# Designing a minibinder against Acidovorax 2'-5' RNA ligase

A tryptophan in a loop is the most distinctive residue of this site on the 2'-5' RNA ligase from Acidovorax. The site also takes in a helix bearing methionine, leucine and arginine, and nonpolar side chains from nearby strands. All complexes described here are models, and the outcomes are predictions drawn from them, not measurements.

Target sequence: MLQRHDLYFLLYPPAHLAAMLAQLMHRMGLLPWADYGKPMGEERLHITVQKLGQFDGGVPGDELDRLVAVGNALAAEPFDISFNLLQAFHRGGGKGMAQLAGSAAGLQGVRNFEHCLAATMRRMGCADSQIRRSFNPHITLNYGYDRTIRSAIAPVAWRVTQFALVDSLYGKGQHDVVARWPLVSRQQVLGDW

Starting binder, 63 residues: MKTREQIDRDALAFAESLERDARETARKAASGELTPEETLRDFAVDAILRDILVAIYRQLVSQ

Modelled complex:
Amino acid sequence: MLQRHDLYFLLYPPAHLAAMLAQLMHRMGLLPWADYGKPMGEERLHITVQKLGQFDGGVPGDELDRLVAVGNALAAEPFDISFNLLQAFHRGGGKGMAQLAGSAAGLQGVRNFEHCLAATMRRMGCADSQIRRSFNPHITLNYGYDRTIRSAIAPVAWRVTQFALVDSLYGKGQHDVVARWPLVSRQQVLGDW
Amino acid sequence: MKTREQIDRDALAFAESLERDARETARKAASGELTPEETLRDFAVDAILRDILVAIYRQLVSQ
């Protein structure tokens, strides 16, 4: 049986917000009416920007080379992101999930980033199936939380300064970071030597 | 299926636990066990949980 690898371009929250969200997830499991399923591990909290495919036994080397080249070629600046909504969806059979979501204004920066990434991927010959048709940025907190809720929350916000290509080992709760790239202001790059 | 009385008791018990947790956070901040940054983080979590409790409670009692 071959290990399944799921490949992504991801954004990670800063460590202090990941810690805060881990605490939130733990305490949501104590709510009296919730059968709070399996929380996302603190180190795996993320925003998925692109789902790049599923590969049995590992990601082919030429596929990794192309995607690393996409990351190397991407010219994108740091941006602010803000999540101000906690929502969960009932799906039956313990298949719901709880997640952070945001307003159009709070998510504009990450939408612009996704557009830039997608354009770079197309330029470099990535398959259309690796580029999403729609993008609903979110942070999944829990799998198996199977209630419908929607609650405004105090914003969870930060400045995004890097992104990653990640090989996720399906079923093992493990992210292998293939590469990371900084986002750099063009004024900072083009400024004094 | 929980009765309205059970839902109300559960909500009150959890609200009281949130208040207890907030007092513990304040105590730890005063004793130096938490930094100001950790203190603000813990209060932010408490506020989010209070909002979630209210949202779920309203959903349950409106059915």

At the start, the binder's first helix lies against target Leu31, Pro32 and Trp33. Its second helix presents Val45, Ile48, Leu49, Ile52 and Ile56 to a surface that includes target Leu24, Met28, Leu86, Ile149 and Ile153. Binder Asp21 and Asp46 form salt bridges with target Arg27. Every mutation below is in the binder and is made on the best design so far.

## Alanine 11 to glycine, tyrosine 57 to aspartate, glutamine 59 to methionine

This design ranks worse than the start. It cannot be placed reliably on the target, so only the old contacts offer clues. Glycine removes the methyl group that meets target Trp33, aspartate puts a charge near that ring, and methionine cannot reproduce glutamine's hydrogen bond to the backbone of target Thr148. Any of these could contribute.

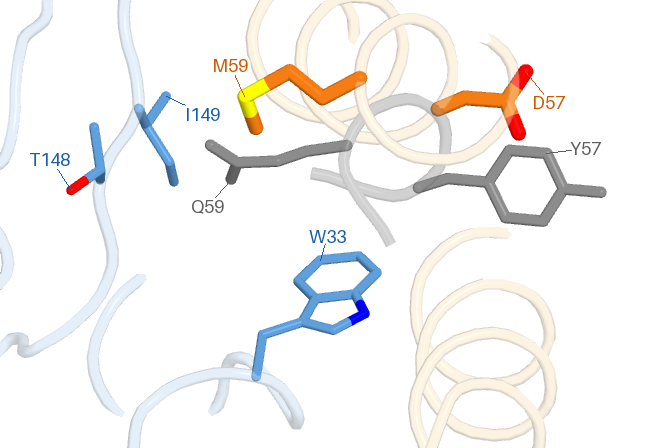
Glutamine 59 to methionine and tyrosine 57 to aspartate, with old side chains gray, new ones orange, and target Trp33, Thr148 and Ile149 blue. Throughout, dashed lines are the polar contacts of just the one model drawn; the discussion ignores those that don't recur across predictions.

## Aspartate 46 to proline, isoleucine 52 to lysine

The pair brings a large predicted loss against the start and leaves the binding mode uncertain. Proline gives up the salt bridge to target Arg27 and tends to disrupt helices. Lysine brings a charge to where isoleucine rests against target Met28 and Leu86, nonpolar neighbors unlikely to make up for the water it would shed.

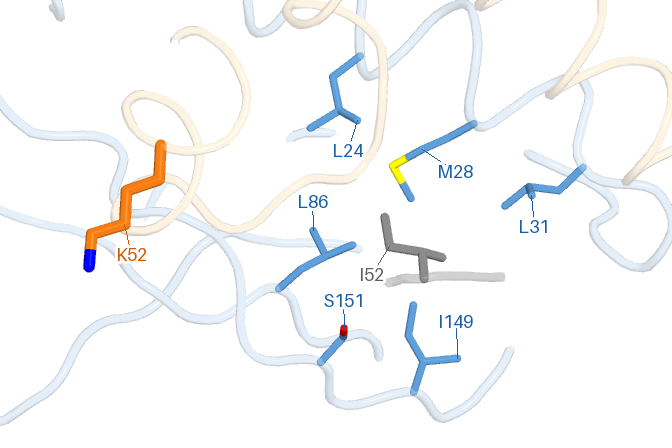
Isoleucine 52 to lysine, laid onto the earlier design's pose near target Met28, Leu31 and Leu86.

## Isoleucine 48 to leucine, glutamine 59 to tryptophan

By the score, this design is inferior to the start, and no dependable complex emerges. Leucine matches isoleucine in size but branches differently, which may spoil the fit against target Leu24 and Ile153. The cost could equally come from replacing the glutamine that bonds to target Thr148 with a bulky ring.

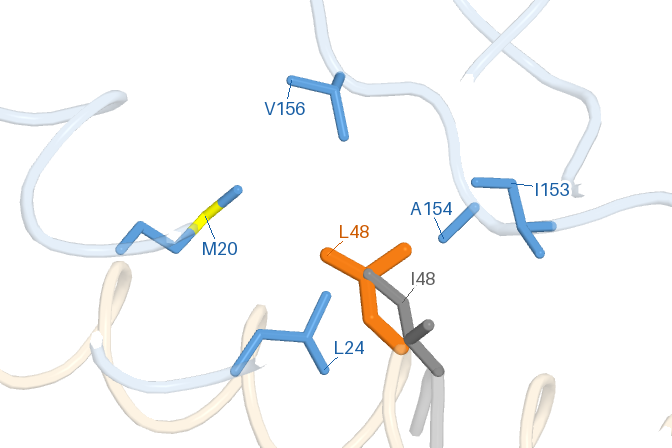
Isoleucine 48 to leucine among target Met20, Leu24, Ile153 and Val156.

## Isoleucine 48 to valine, isoleucine 52 to arginine

Together these rank far worse than the start, which remains the best design so far. The new contacts are unresolved. Valine offers target Leu24 and Ile153 less surface, while arginine, like lysine before it, directs a charge toward target Met28 and Leu86. The repetition suggests that this patch disfavors positive charge, although neither charged residue is tested alone.

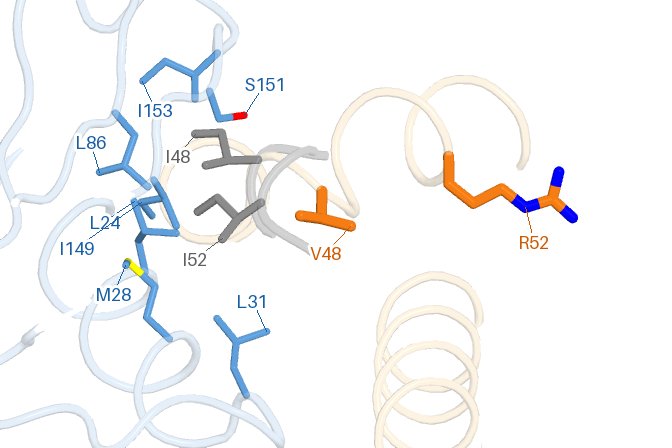
Isoleucine 52 to arginine and isoleucine 48 to valine, overlaid on the earlier design's pose with target Leu24, Met28, Leu86 and Ile153.

## Alanine 44 to isoleucine, isoleucine 56 to glutamate

This design ranks better than the start, and both mutations carry forward. Binder Ile44 settles against target Met20, which alanine only grazes. Binder Glu56 keeps isoleucine's contacts with target Trp33 and Ile149, reaches target Arg147, and hydrogen bonds to target Tyr36 and Tyr145. Glutamate plausibly suits this mixed environment because its carbon stem can pack while its carboxylate accepts bonds from the tyrosine hydroxyls.

Elsewhere, binder Arg41 gains contact with target His16, and binder Ile52 with target Leu31. The predicted gain cannot be apportioned between the mutations.

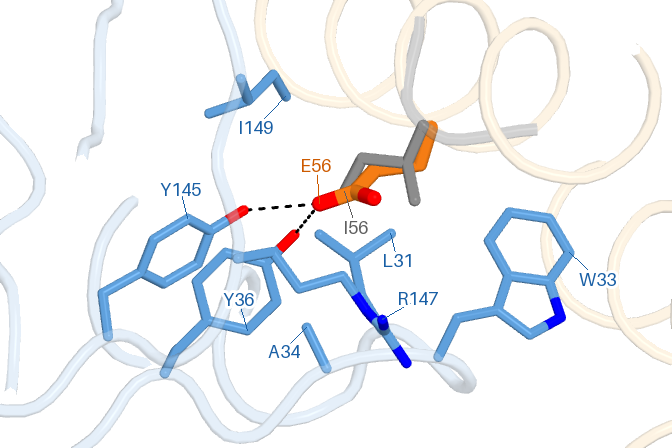
Isoleucine 56 to glutamate amid target Trp33, Tyr36, Tyr145, Arg147 and Ile149.

## Phenylalanine 14 to glutamate, valine 45 to serine

A large predicted loss follows relative to the best design so far, with no trustworthy placement of the binder. Beforehand, binder Phe14 covers target Leu30, Leu31 and Pro32, and binder Val45 meets target Met20, Leu24 and Arg27. The polar replacements probably weaken hydrophobic packing on both binder helices at once.

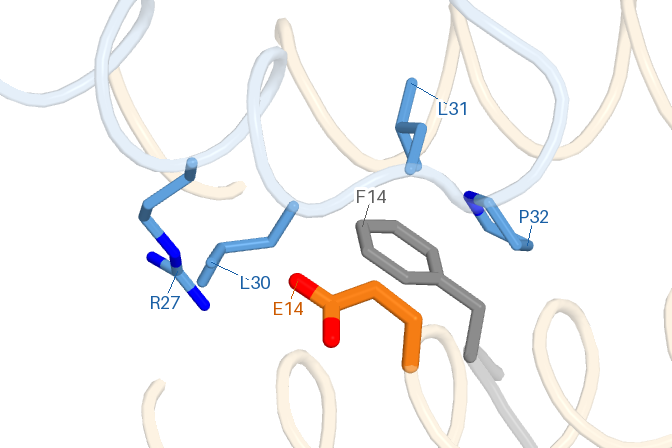
Phenylalanine 14 to glutamate beside target Leu30, Leu31 and Pro32.

## Isoleucine 48 to threonine, alanine 55 to serine

The result is far inferior by the score. Threonine still meets target Leu24 and Ile153, but with a smaller, partly polar side chain. Serine loses alanine's packing against target Ile149 and only brushes target Arg150, and the hydrogen bond from binder Glu56 to target Tyr36 disappears. Hydroxyl groups seem poorly matched to this nonpolar surface, even where a contact survives.

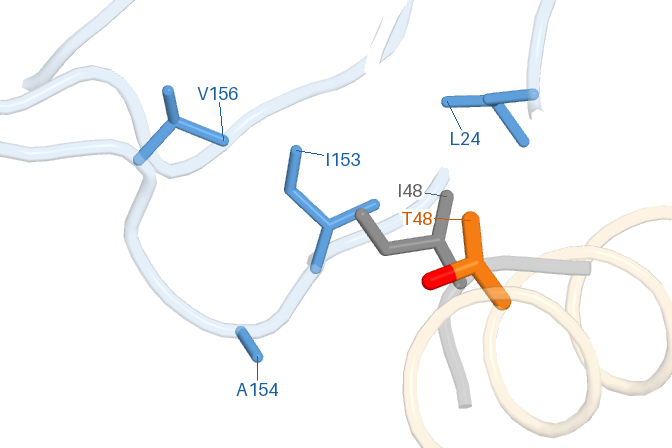
Isoleucine 48 to threonine, with target Leu24, Ile153, Ala154 and Val156.

## Aspartate 21 to glutamine, isoleucine 44 to threonine, aspartate 51 to tyrosine

This combination ranks far worse. Glutamine stays against target Arg27 but, being neutral, forfeits the salt bridge. Threonine keeps contact with target Met20 while offering less nonpolar surface. Tyrosine, despite its size, loses aspartate's contact with target Ile153 and merely skims target Ser151 and Ala152. Each is a plausible part of the cost.

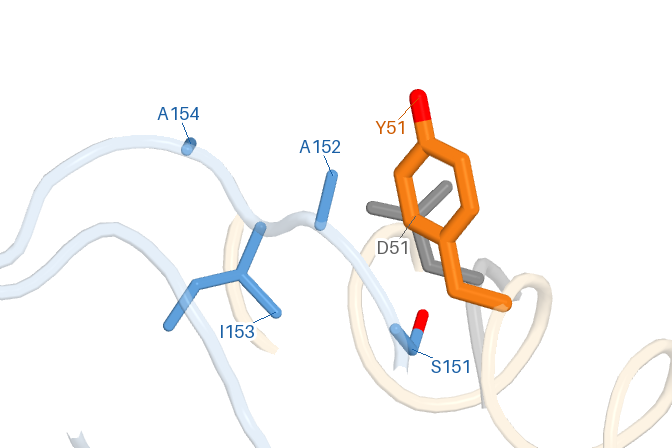
Aspartate 51 to tyrosine alongside target Ser151, Ala152 and Ile153.

## Phenylalanine 14 to methionine, leucine 49 to phenylalanine, leucine 60 to tyrosine

The predicted loss is large, and the complex is too uncertain to read. Methionine removes the flat ring that lies over target Leu30, Leu31 and Pro32. Rings in turn replace the leucine facing target Leu24, Arg27 and Met28 and the leucine beside target Trp33. All the replacements are largely hydrophobic, so shape probably matters as well as polarity.

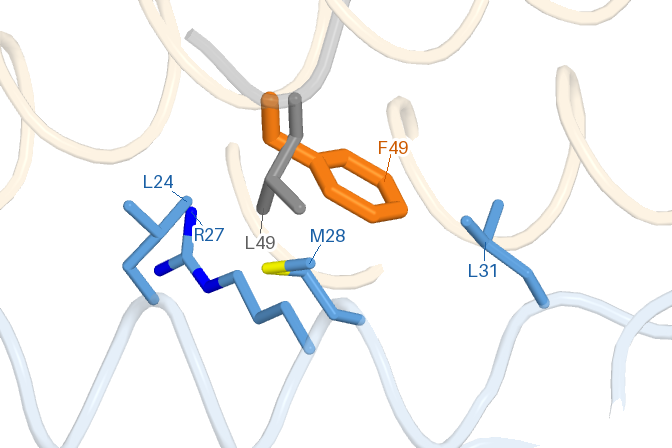
Leucine 49 to phenylalanine opposite target Leu24, Arg27, Met28 and Leu31.

## Aspartate 42 to asparagine, leucine 60 to methionine

This pair is superior by the score and joins Ile44 and Glu56 in the best design so far. Asparagine, like aspartate, has only marginal contact with target Gln23, and methionine takes leucine's place against target Trp33. Binder Leu53 gains contact with target Leu31, while binder Lys2 loses a hydrogen bond to the backbone of target Pro32. A flexible methionine may fit the ring more closely, but the contacts do not clearly explain the gain.

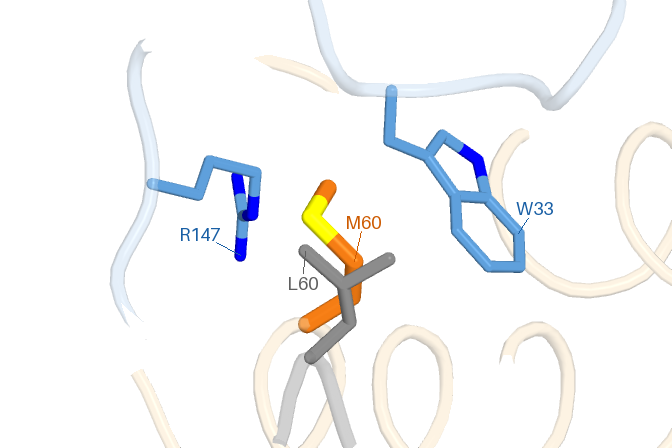
Leucine 60 to methionine next to target Trp33 and Arg147.

## Alanine 11 to glutamine, isoleucine 52 to methionine

With these mutations the design ranks worse. Methionine retains target Met28 and Leu86 but trades target Leu31 for Tyr36. Glutamine still meets target Trp33, yet binder Lys2 and Ile7 lose contact with that ring, and binder Asp10 loses its hydrogen bond to it. A longer side chain at binder position 11 may crowd its neighbors away from the tryptophan.

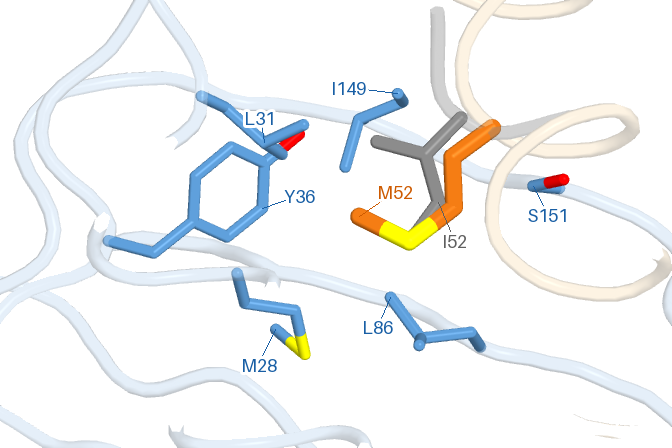
Isoleucine 52 to methionine among target Met28, Leu31, Tyr36 and Leu86.

## Phenylalanine 14 to tryptophan, leucine 49 to isoleucine

The outcome is a large predicted loss. The binder's new tryptophan contacts target Pro32 and Trp33 but abandons target Leu30 and Leu31, and binder Lys2 and Ile7 come away from target Trp33. The bigger ring may therefore disturb the fit around the loop. Isoleucine keeps leucine's partners, target Leu24, Arg27 and Met28, though branching nearer the backbone could carry its own cost.

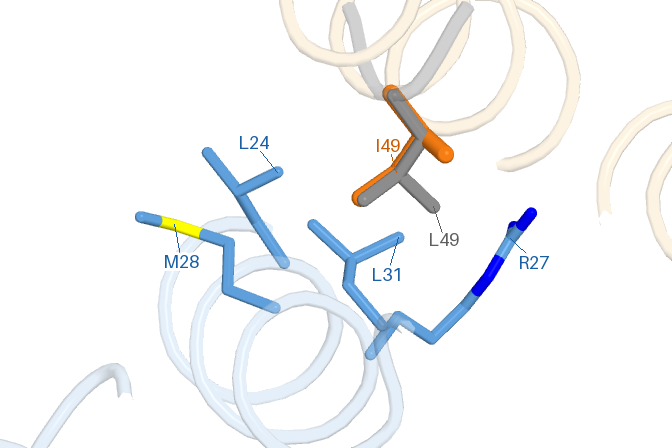
Leucine 49 to isoleucine facing target Leu24, Arg27 and Met28.

## Asparagine 42 to glutamine, leucine 49 to phenylalanine

This design is inferior by the score. The longer glutamine reaches target Gln23 with a hydrogen bond, while phenylalanine exchanges target Met28 for Leu31. Binder Asp21 and Val45 lose their packing against target Arg27, as does binder Arg41 against target Met20. The ring may loosen the fit along the target helix by more than the new bond repays.

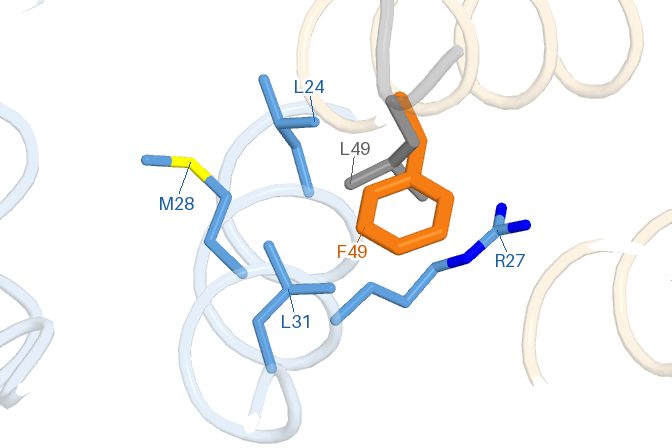
Leucine 49 to phenylalanine, shown with target Leu24, Arg27, Met28 and Leu31.

## Glutamate 56 to glutamine, tyrosine 57 to isoleucine

The pair ranks far worse than the best design so far. There, binder Glu56 hydrogen bonds to target Tyr36 and Tyr145 and forms a salt bridge with target Arg147. Glutamine, similar in shape but neutral, lies against target Trp33 and Ile149 and makes none of those bonds, which suggests that the charge matters. However, binder positions 57, 7 and 10 also lose contact with target Trp33, so the cost may be shared.

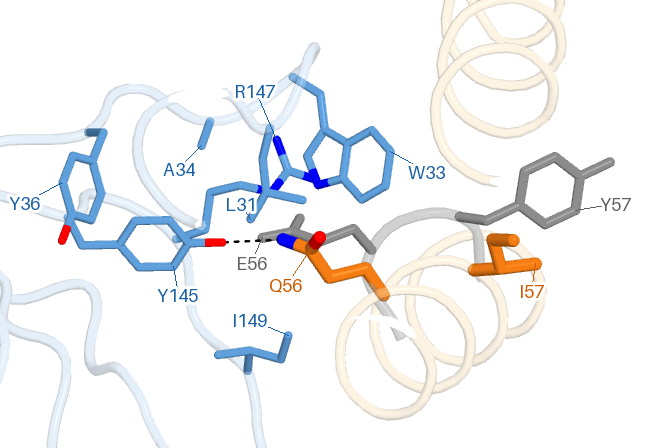
Glutamate 56 to glutamine and tyrosine 57 to isoleucine near target Trp33, Tyr36, Tyr145 and Arg147.

## Valine 45 to tyrosine, isoleucine 48 to valine, leucine 49 to glutamate

By the score this design is far inferior, and its position on the target is unsettled. The original side chains all converge on target Leu24. Adding bulk at the first, trimming the second and charging the third probably dismantles that hydrophobic cluster.

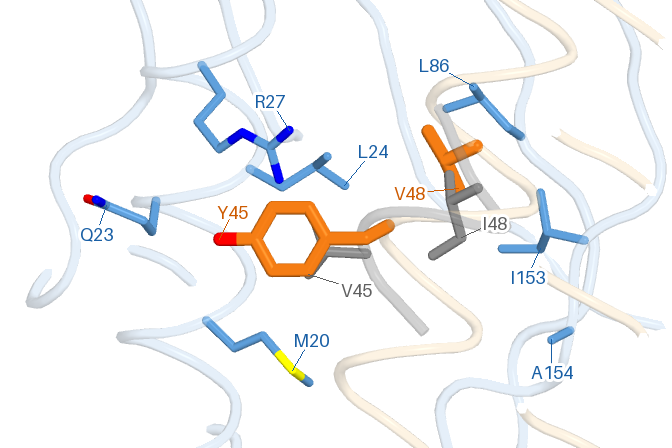
Valine 45 to tyrosine and isoleucine 48 to valine by target Met20, Leu24, Arg27 and Ile153.

## Lysine 2 to tyrosine, glutamate 19 to alanine, arginine 50 to leucine

These mutations yield a predicted gain, and all carry forward. Tyrosine, in the binder's opening loop, takes over lysine's contact with target Trp33 and may give it a broader, more rigid partner. Binder positions 19 and 50 make no consistent contact with the target before or after. Alanine and leucine suit helices and could act through the binder's own fold, but the contacts leave the cause open.

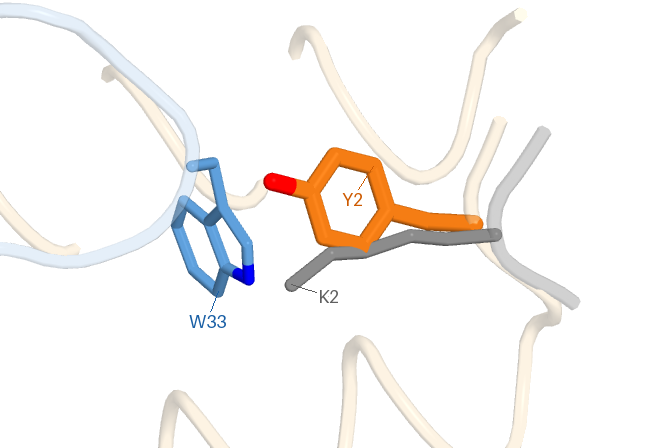
Lysine 2 to tyrosine beside target Trp33.

## Leucine 18 to glutamine, aspartate 21 to serine, alanine 55 to glycine

This design ranks worse and is not kept. Glutamine gains a hydrogen bond to target Arg27, but serine surrenders the salt bridge and scarcely reaches that arginine. Glycine loses alanine's contact with target Ile149 and may make the helix more flexible. The new bond apparently does not offset these changes.

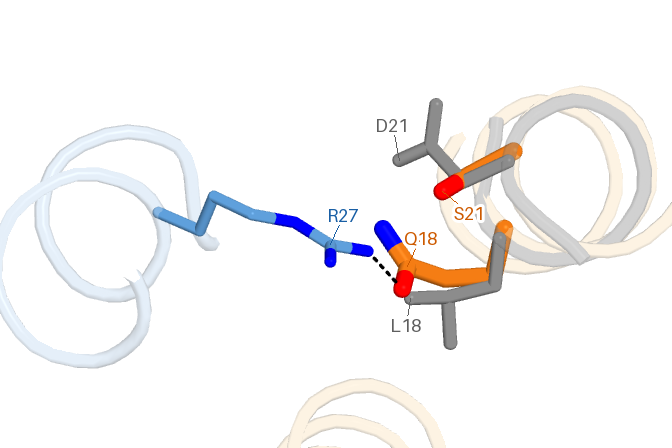
Aspartate 21 to serine and leucine 18 to glutamine around target Arg27.

## The resulting design

The best design overall carries lysine 2 to tyrosine, glutamate 19 to alanine, aspartate 42 to asparagine, alanine 44 to isoleucine, arginine 50 to leucine, isoleucine 56 to glutamate and leucine 60 to methionine. It ranks far better than the start, and its interface is predicted with confidence.

Final sequence: MYTREQIDRDALAFAESLARDARETARKAASGELTPEETLRNFIVDAILLDILVAEYRQMVSQ

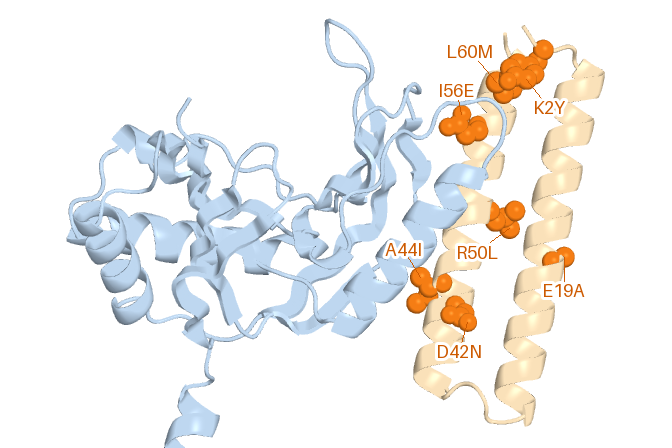
The whole final complex, with the target pale blue, the binder pale orange, and side chains that differ from the start as orange spheres.

## What this target wants from a binder

The predictions favor an aliphatic core on the binder's second helix: Val45, Ile48, Leu49 and Ile52 against target Leu24, Met28, Leu86 and Ile153. Binder Ile44 extends it to target Met20, and binder Ala55 to target Ile149. At the target loop, they favor binder Phe14 over target Leu30, Leu31 and Pro32, with target Trp33 enclosed by binder Tyr2, Ile7, Asp10, a small Ala11, Leu53, Tyr57 and Met60.

Acidic side chains are favored where the target supplies partners. Binder Asp21 and Asp46 pair with target Arg27, and binder Glu56 pairs with target Arg147 while hydrogen bonding to target Tyr145.

Because mutations always come in groups, each positional preference is an inference. On that footing, the predictions argue against neutralizing those acids, placing polar or charged groups in the core, enlarging binder positions 11, 14 or 49, or replacing binder Ala55. Even conservative hydrophobic swaps at binder positions 14, 48, 49 and 52 appear only in designs that rank worse, so the predictions favor preserving their shapes as well as their nonpolar character.